Mutations in a minibinder against a Xylariales Ecp2 domain protein

The target was an Ecp2 effector protein domain-containing protein from Xylariales.

Target sequence: MQPTTLFFAAFTALVAGTTNAAAIQQPRDGARIAQFRVWSASGCSELNQGYFKVEESDVGACNNLTAYVPSPGAKSAMLEQLNYPAAEGCSLDIFTDETCSDGRRALSSLRACEDAPVEEGGDSWGSWQVLCNKPGDV

Starting binder sequence: MEEAEELYQFLKQNSQQNFGFKYFEEQIQQYIQYKQEGEEEAAAEALEEIIEDIEIEYRYLIEHYGEQPENRRQIRILRELIERLKALQ

Structure prediction before any mutation:
Amino acid sequence: MQPTTLFFAAFTALVAGTTNAAAIQQPRDGARIAQFRVWSASGCSELNQGYFKVEESDVGACNNLTAYVPSPGAKSAMLEQLNYPAAEGCSLDIFTDETCSDGRRALSSLRACEDAPVEEGGDSWGSWQVLCNKPGDV
Amino acid sequence: MEEAEELYQFLKQNSQQNFGFKYFEEQIQQYIQYKQEGEEEAAAEALEEIIEDIEIEYRYLIEHYGEQPENRRQIRILRELIERLKALQ
Repeated sequence: MQPTTLFFAAFTALVAGTTNAAAIQQPRDGARIAQFRVWSASGCSELNQGYFKVEESDVGACNNLTAYVPSPGAKSAMLEQLNYPAAEGCSLDIFTDETCSDGRRALSSLRACEDAPVEEGGDSWGSWQVLCNKPGDV
Repeated sequence: MEEAEELYQFLKQNSQQNFGFKYFEEQIQQYIQYKQEGEEEAAAEALEEIIEDIEIEYRYLIEHYGEQPENRRQIRILRELIERLKALQ
């Protein structure tokens, strides 16, 4: 059994910030990690509501989708772009609630459509979060 | 200045159909704020970022979403924005 990679210091300058898509109209802060798009219909085709930009300043914050997508809400989502090296060690998740607590789904495959689940009482994507495990402390 | 204010109002009138437009309208507002504060370097950087972000959406809509009439209207609006914003440089 191989041990995982040894720890080594890496230069990481994660700039803490707020969300940037809908609740946040912040200036660019940090490198762009990813881009994803939402639709108000299943299947990532109809009712295109635009893309959300994911930046290093967004790392760790829970970002509300529900407030920014018109009724009937975000019914599908798709990861459109990952930007390296900024995306290294990062995972992008979407959630059916507004507080990044329920219905978690990874957006990990480019151009793969993720329909909101229907059977669990949530039929819209409600929030998103990017978490990054960069080399170095914290 | 006067043109940036006109672009802001143009976007504001069109933003109700697309979340991305509201994002761009707020970026233009930030550019205007920097110009008003005399922050010329920050204003120039903000303008470049706006153009870059709008070009990303423009290309994405054309490449992946251009068959739908809703997206074609957005493509036309973004093309006009790119031209007018570049004229401010």

All structures and effects on binding were computed rather than measured, and may not hold in an experiment.

The first mutant, K22→E/E49→D, ranked worse than the starting design. In binder helix 3, E49 had rested against target R28, close to the like charge of target E55, whereas the shorter aspartate held no steady contact. In helix 2, K22 had lacked a partner, and E22 only grazed target Y68. The binder shifted and its Q68 lost a hydrogen bond to target S45, which may have added to the cost.

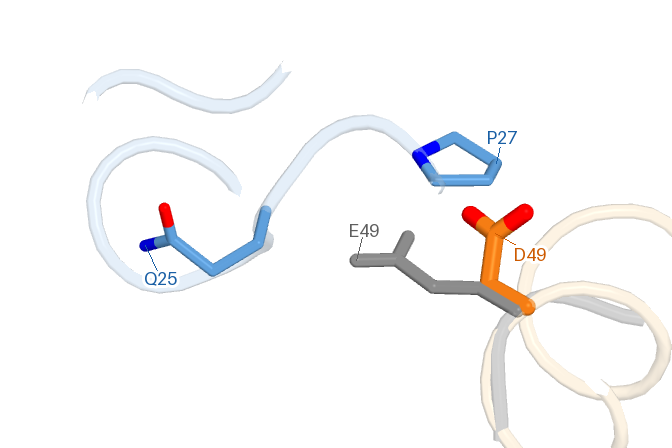
E49→D near target Q25 and P27, with the old binder laid onto the new pose; close-ups show old side chains in gray, new ones in orange and target residues in blue. Only one of the repeated predictions is pictured each time, with dashes for its possible hydrogen bonds; the text follows the consensus of the predictions, so the two can differ.

E57→L/Y65→E was strongly disfavored by the calculation. In the starting design, binder E57 formed a salt bridge with target R37 and lay against target Y51, while binder Y65 leaned on target R37 and W39 and hydrogen-bonded to target E80 and R111. The mutant could not be placed reliably. Removing both a paired charge and an aromatic ring from helix 3 probably cost it much of its grip.

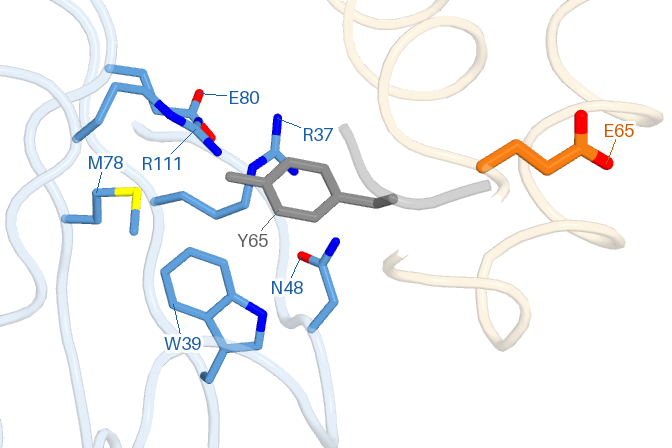
Y65→E laid onto the earlier pose, among target R37, W39, N48, M78, E80 and R111.

Predicted affinity increased greatly with F19→A/G20→Q, which became the best design so far. In binder helix 2, F19 had lain against target F52 and Y68; alanine kept the Y68 contact and added a backbone hydrogen bond with target Q49. Binder G20 had only brushed Q49, but Q20 bonded to it backbone to backbone, lay along target G50 and Y51, and hydrogen-bonded to the Y51 backbone.

Helix 3 also resettled: binder I56 met target Y51, binder E57 left that ring and bonded to target N48, binder Y60 traded its bond to target E80 for contact with target R37, and binder H64 stopped packing against target R111. The smaller residue 19 may have let helix 2 approach the target strand while glutamine fastened it there, although neither mutation was tested alone.

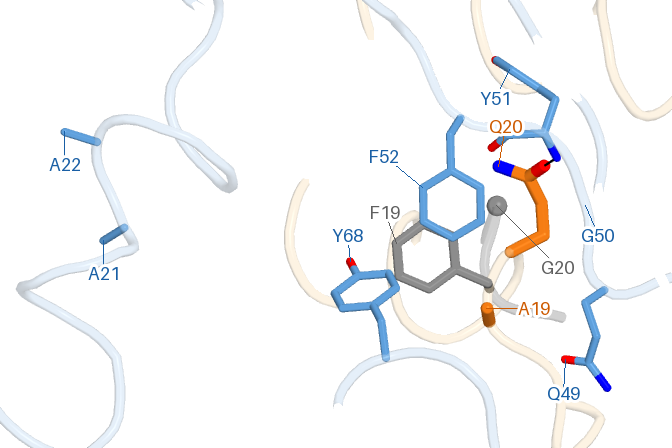
F19→A/G20→Q with target A21, A22, Q49, G50, Y51, F52 and Y68.

Made on this new background, E57→Y/Y65→N ranked far worse. Binder E57 had been engaging target R37 and N48, and binder Y65 had been hydrogen-bonding to target W39 and the backbone of target S45. No dependable pose emerged for the mutant, plausibly because tyrosine could not supply the charge at 57 and asparagine lacked the reach of the ring at 65.

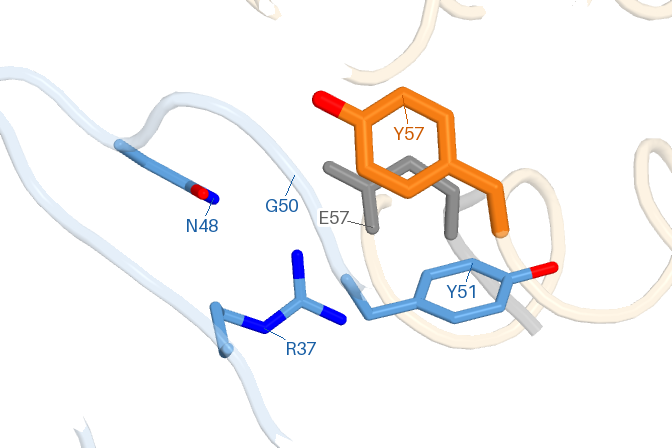
E57→Y with target R37, N48, G50 and Y51.

I56→K/L61→A was inferior by the score to the best design so far. Like the isoleucine, binder K56 lay against target Y51, and it added hydrogen bonds to target Q35 and Q81, but it also brought a positive charge near target R32. Binder A61 lost the leucine's faint contact with target N48. Repulsion, or the loss of the leucine, may have outweighed the new bonds.

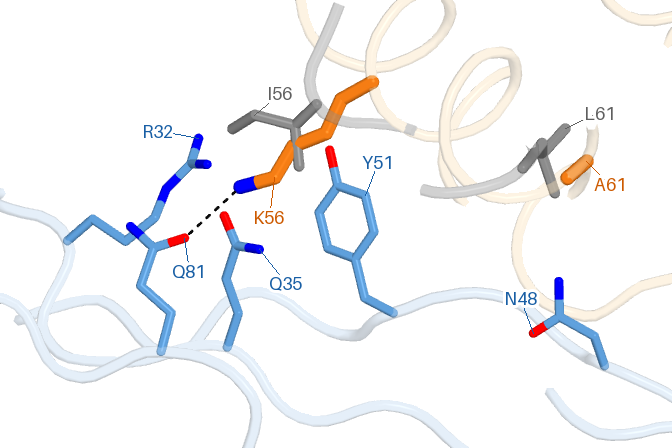
I56→K/L61→A with target R32, Q35, N48, Y51 and Q81.

With Y34→I/E57→D, predicted affinity decreased. Binder position 34 had no steady target contact in either form. Binder D57 kept the salt bridge to target R37 and touched target Y51, but no longer bonded to target N48, and binder Y65 lost its bonds to target W39 and S45. The shorter acid seemed to preserve the charge pair at the price of reseating helix 3, though an indirect effect of position 34 remained possible.

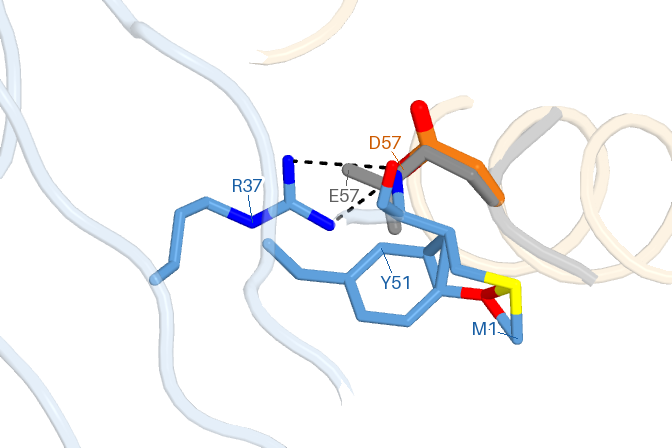
E57→D with target M1, R37 and Y51, the old binder laid onto the new pose.

The calculation heavily disfavored Q20→L/I56→W. Binder L20 still lay along target G50 and Y51, but the glutamine's hydrogen bonds disappeared, as did the bond from binder A19 to target Q49. Binder W56 extended beyond Y51 to target Q35, E80 and Q81, hydrogen-bonding to E80. This broader contact apparently did not replace the bonds to the target strand, and the bulky ring may itself have displaced the binder.

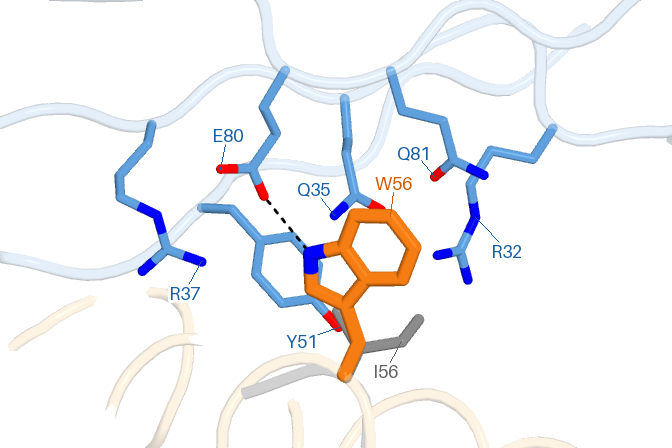
I56→W with target R32, Q35, R37, Y51, E80 and Q81.

E26→G/E57→K ranked far below the best design so far. It removed the hydrogen bond from binder E26 to target Y68 and reversed the charge that had paired with target R37, and the complex could not be modelled with confidence. Repulsion between lysine and arginine was a likely cause, and glycine may also have loosened helix 2.

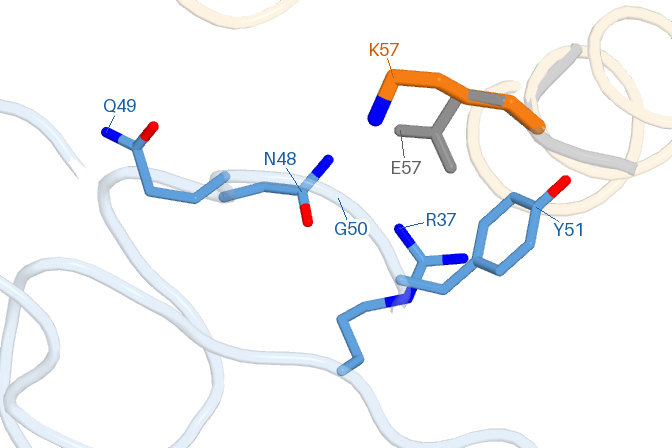
E57→K laid onto the earlier pose, with target R37, N48, Q49, G50 and Y51.

A large decrease in predicted affinity followed Q20→V/E57→Y, and the binder's position became uncertain. Valine had no polar group to reproduce the bond from binder Q20 to the target Y51 backbone, and tyrosine could not form the salt bridge from binder E57 to target R37. Both contacting helices had presumably lost an anchor.

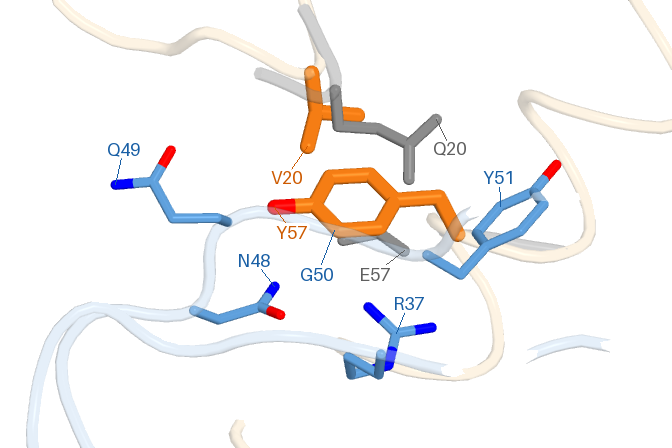
Q20→V/E57→Y laid onto the earlier pose, with target R37, N48, Q49, G50 and Y51.

The mutant Q20→L/Y65→K ranked worse. Binder L20 touched target I24, G50 and Y51 without the glutamine's hydrogen bonds, and binder K65 kept none of the tyrosine's contacts with target W39, S45 and N48. A new contact between binder Q68 and target E46 did not appear to compensate. The penalty was smaller than when L20 accompanied W56, suggesting that the tryptophan had carried a cost of its own.

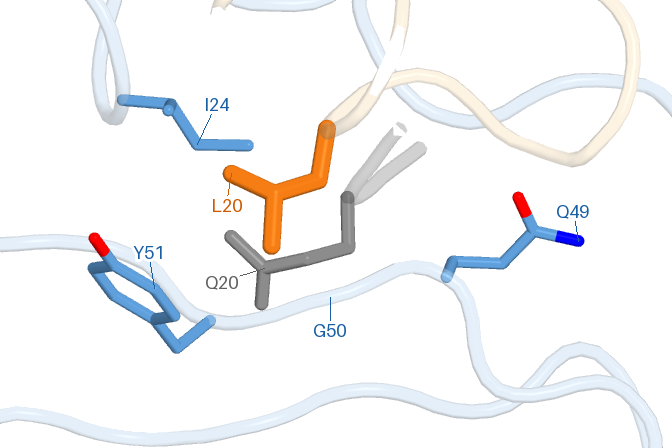
Q20→L with target I24, Q49, G50 and Y51.

E26→M/L61→A was disfavored by the calculation. At binder position 26, the hydrogen bond to target Y68 gave way to simple packing, and trimming L61 again removed its light touch on target N48. A polar partner may suit Y68 better, but both mutants containing A61 ranked worse, so the alanine could equally have been responsible.

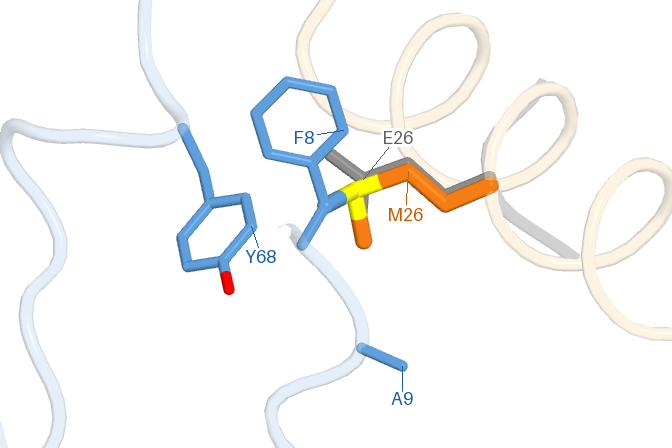
E26→M with target F8, A9 and Y68, the old binder laid onto the new pose.

Y23→L/E26→D was superior by the score and was carried forward, with A19 and Q20, as the best design so far. Binder Y23 had hydrogen-bonded to target K53, whereas leucine nestled against target F52 and Y68. Binder D26 retained the hydrogen bond to Y68, and binder K22 now settled against that ring too. Fuller coverage of this aromatic patch by helix 2 probably explained the gain, although the two mutations were not separated.

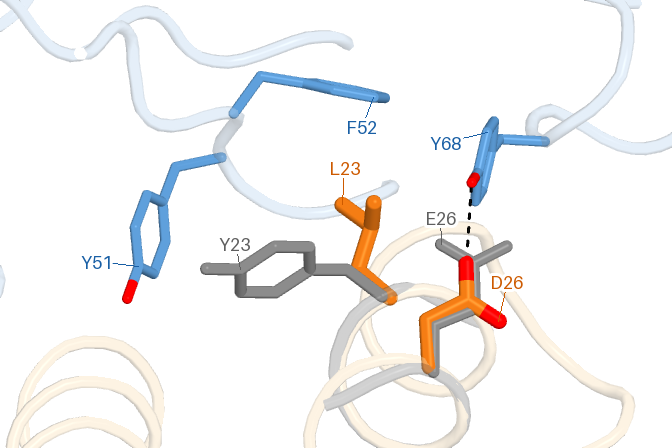
Y23→L/E26→D with target Y51, F52 and Y68, the old binder laid onto the new pose.

Relative to that design, K12→E/E70→R left predicted affinity essentially unchanged and was not kept. Binder position 12, in helix 1, had no steady target contact before or after, and position 70, in helix 4, gained only a glancing one with target L47. Both charge reversals were probably too peripheral to matter.

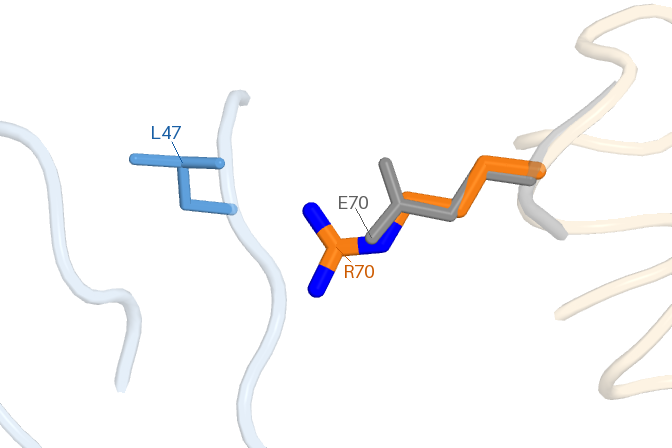
E70→R with target L47, the old binder laid onto the new pose.

K22→Q/D53→N was far inferior by the score. Binder K22 had lain against target Y68 and bonded to its backbone. Binder D53 had formed salt bridges with target R32 and K53 and a backbone hydrogen bond with target Y51. The mutant had no reliable placement. Asparagine has nearly the shape of aspartate, so loss of charge beside the basic pair was a plausible cause, alongside any cost of replacing K22.

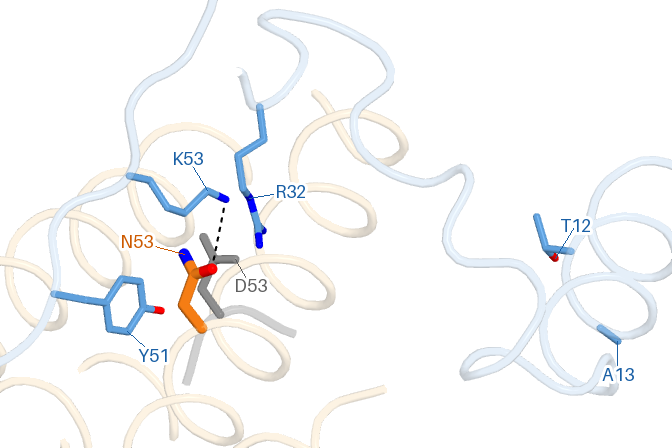
D53→N with target T12, A13, R32, Y51 and K53.

Predicted affinity decreased sharply for A19→Q/L23→Y. Binder Q19 still touched target F52 and Y68, but lost the alanine's backbone bond with target Q49 and its contact with target V69. The restored binder Y23 left the aromatic patch and only skimmed target K53, while binder K22 lost its packing and binder D26 its bond with target Y68. The larger side chains seemed to have unseated helix 2.

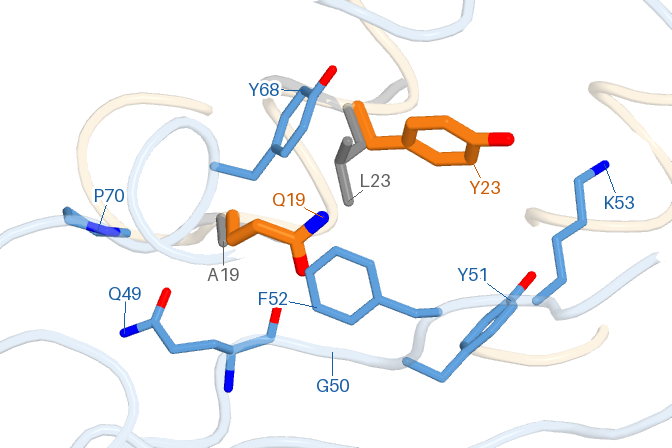
A19→Q/L23→Y with target Q49, G50, Y51, F52, K53, Y68 and P70, the old binder laid onto the new pose.

L23→Q/E49→A ranked about level with the best design so far and was not adopted. Binder Q23 preserved the leucine's contacts with target F52 and Y68 and added a bond to the target Y51 backbone. Binder A49 gave up salt bridges with target R32 and K53, but also removed a negative charge near target D29 and E55. These gains and losses may have cancelled.

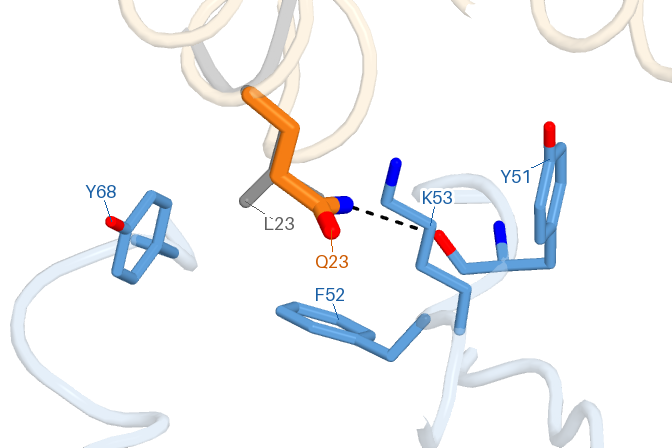
L23→Q with target Y51, F52, K53 and Y68.

The best design overall carried F19→A/G20→Q/Y23→L/E26→D. It ranked far better than the start, and its interface was predicted with confidence.

Final binder sequence: MEEAEELYQFLKQNSQQNAQFKLFEDQIQQYIQYKQEGEEEAAAEALEEIIEDIEIEYRYLIEHYGEQPENRRQIRILRELIERLKALQ

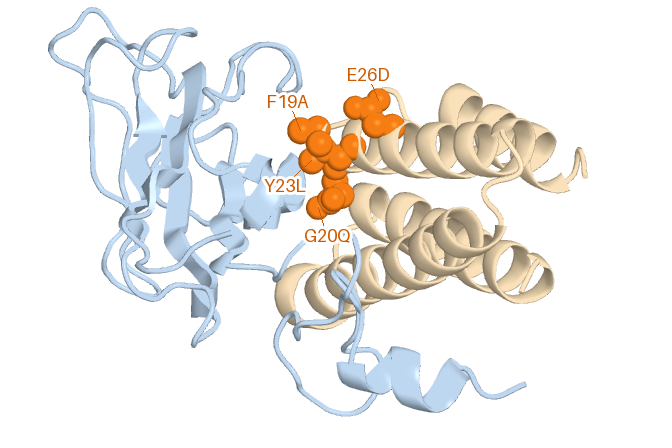
The final complex, with the target in pale blue, the binder in pale orange and side chains that differ from the start as orange spheres.

Taken together, the predictions favored a binder whose helix 2 fitted closely against the target strand from Q49 to F52 and the loop residue Y68. Because mutations came in pairs, the preference at each position was an inference. The favored helix had a small residue at 19, a glutamine at 20 to bond with the target backbone, and a medium-sized leucine or glutamine at 23 against target F52 and Y68. Binder K22 and D26 supplied further packing and hydrogen bonding around that tyrosine.

On binder helix 3, the predictions favored acids facing the target's basic residues: aspartate at 53 for target R32 and K53, and glutamate at 57 for target R37. Binder I56 against target Y51, binder Y60 against target R37, and binder Y65 reaching target W39, S45 and N48 completed the interface, while binder positions 12, 49 and 70 appeared more tolerant. The changes to avoid, by these predictions, were neutralizing binder 53 or 57, reversing the charge at 57, placing a hydrophobic residue at 20, enlarging 19 and 23, putting lysine or tryptophan at 56, and removing the tyrosine at 65.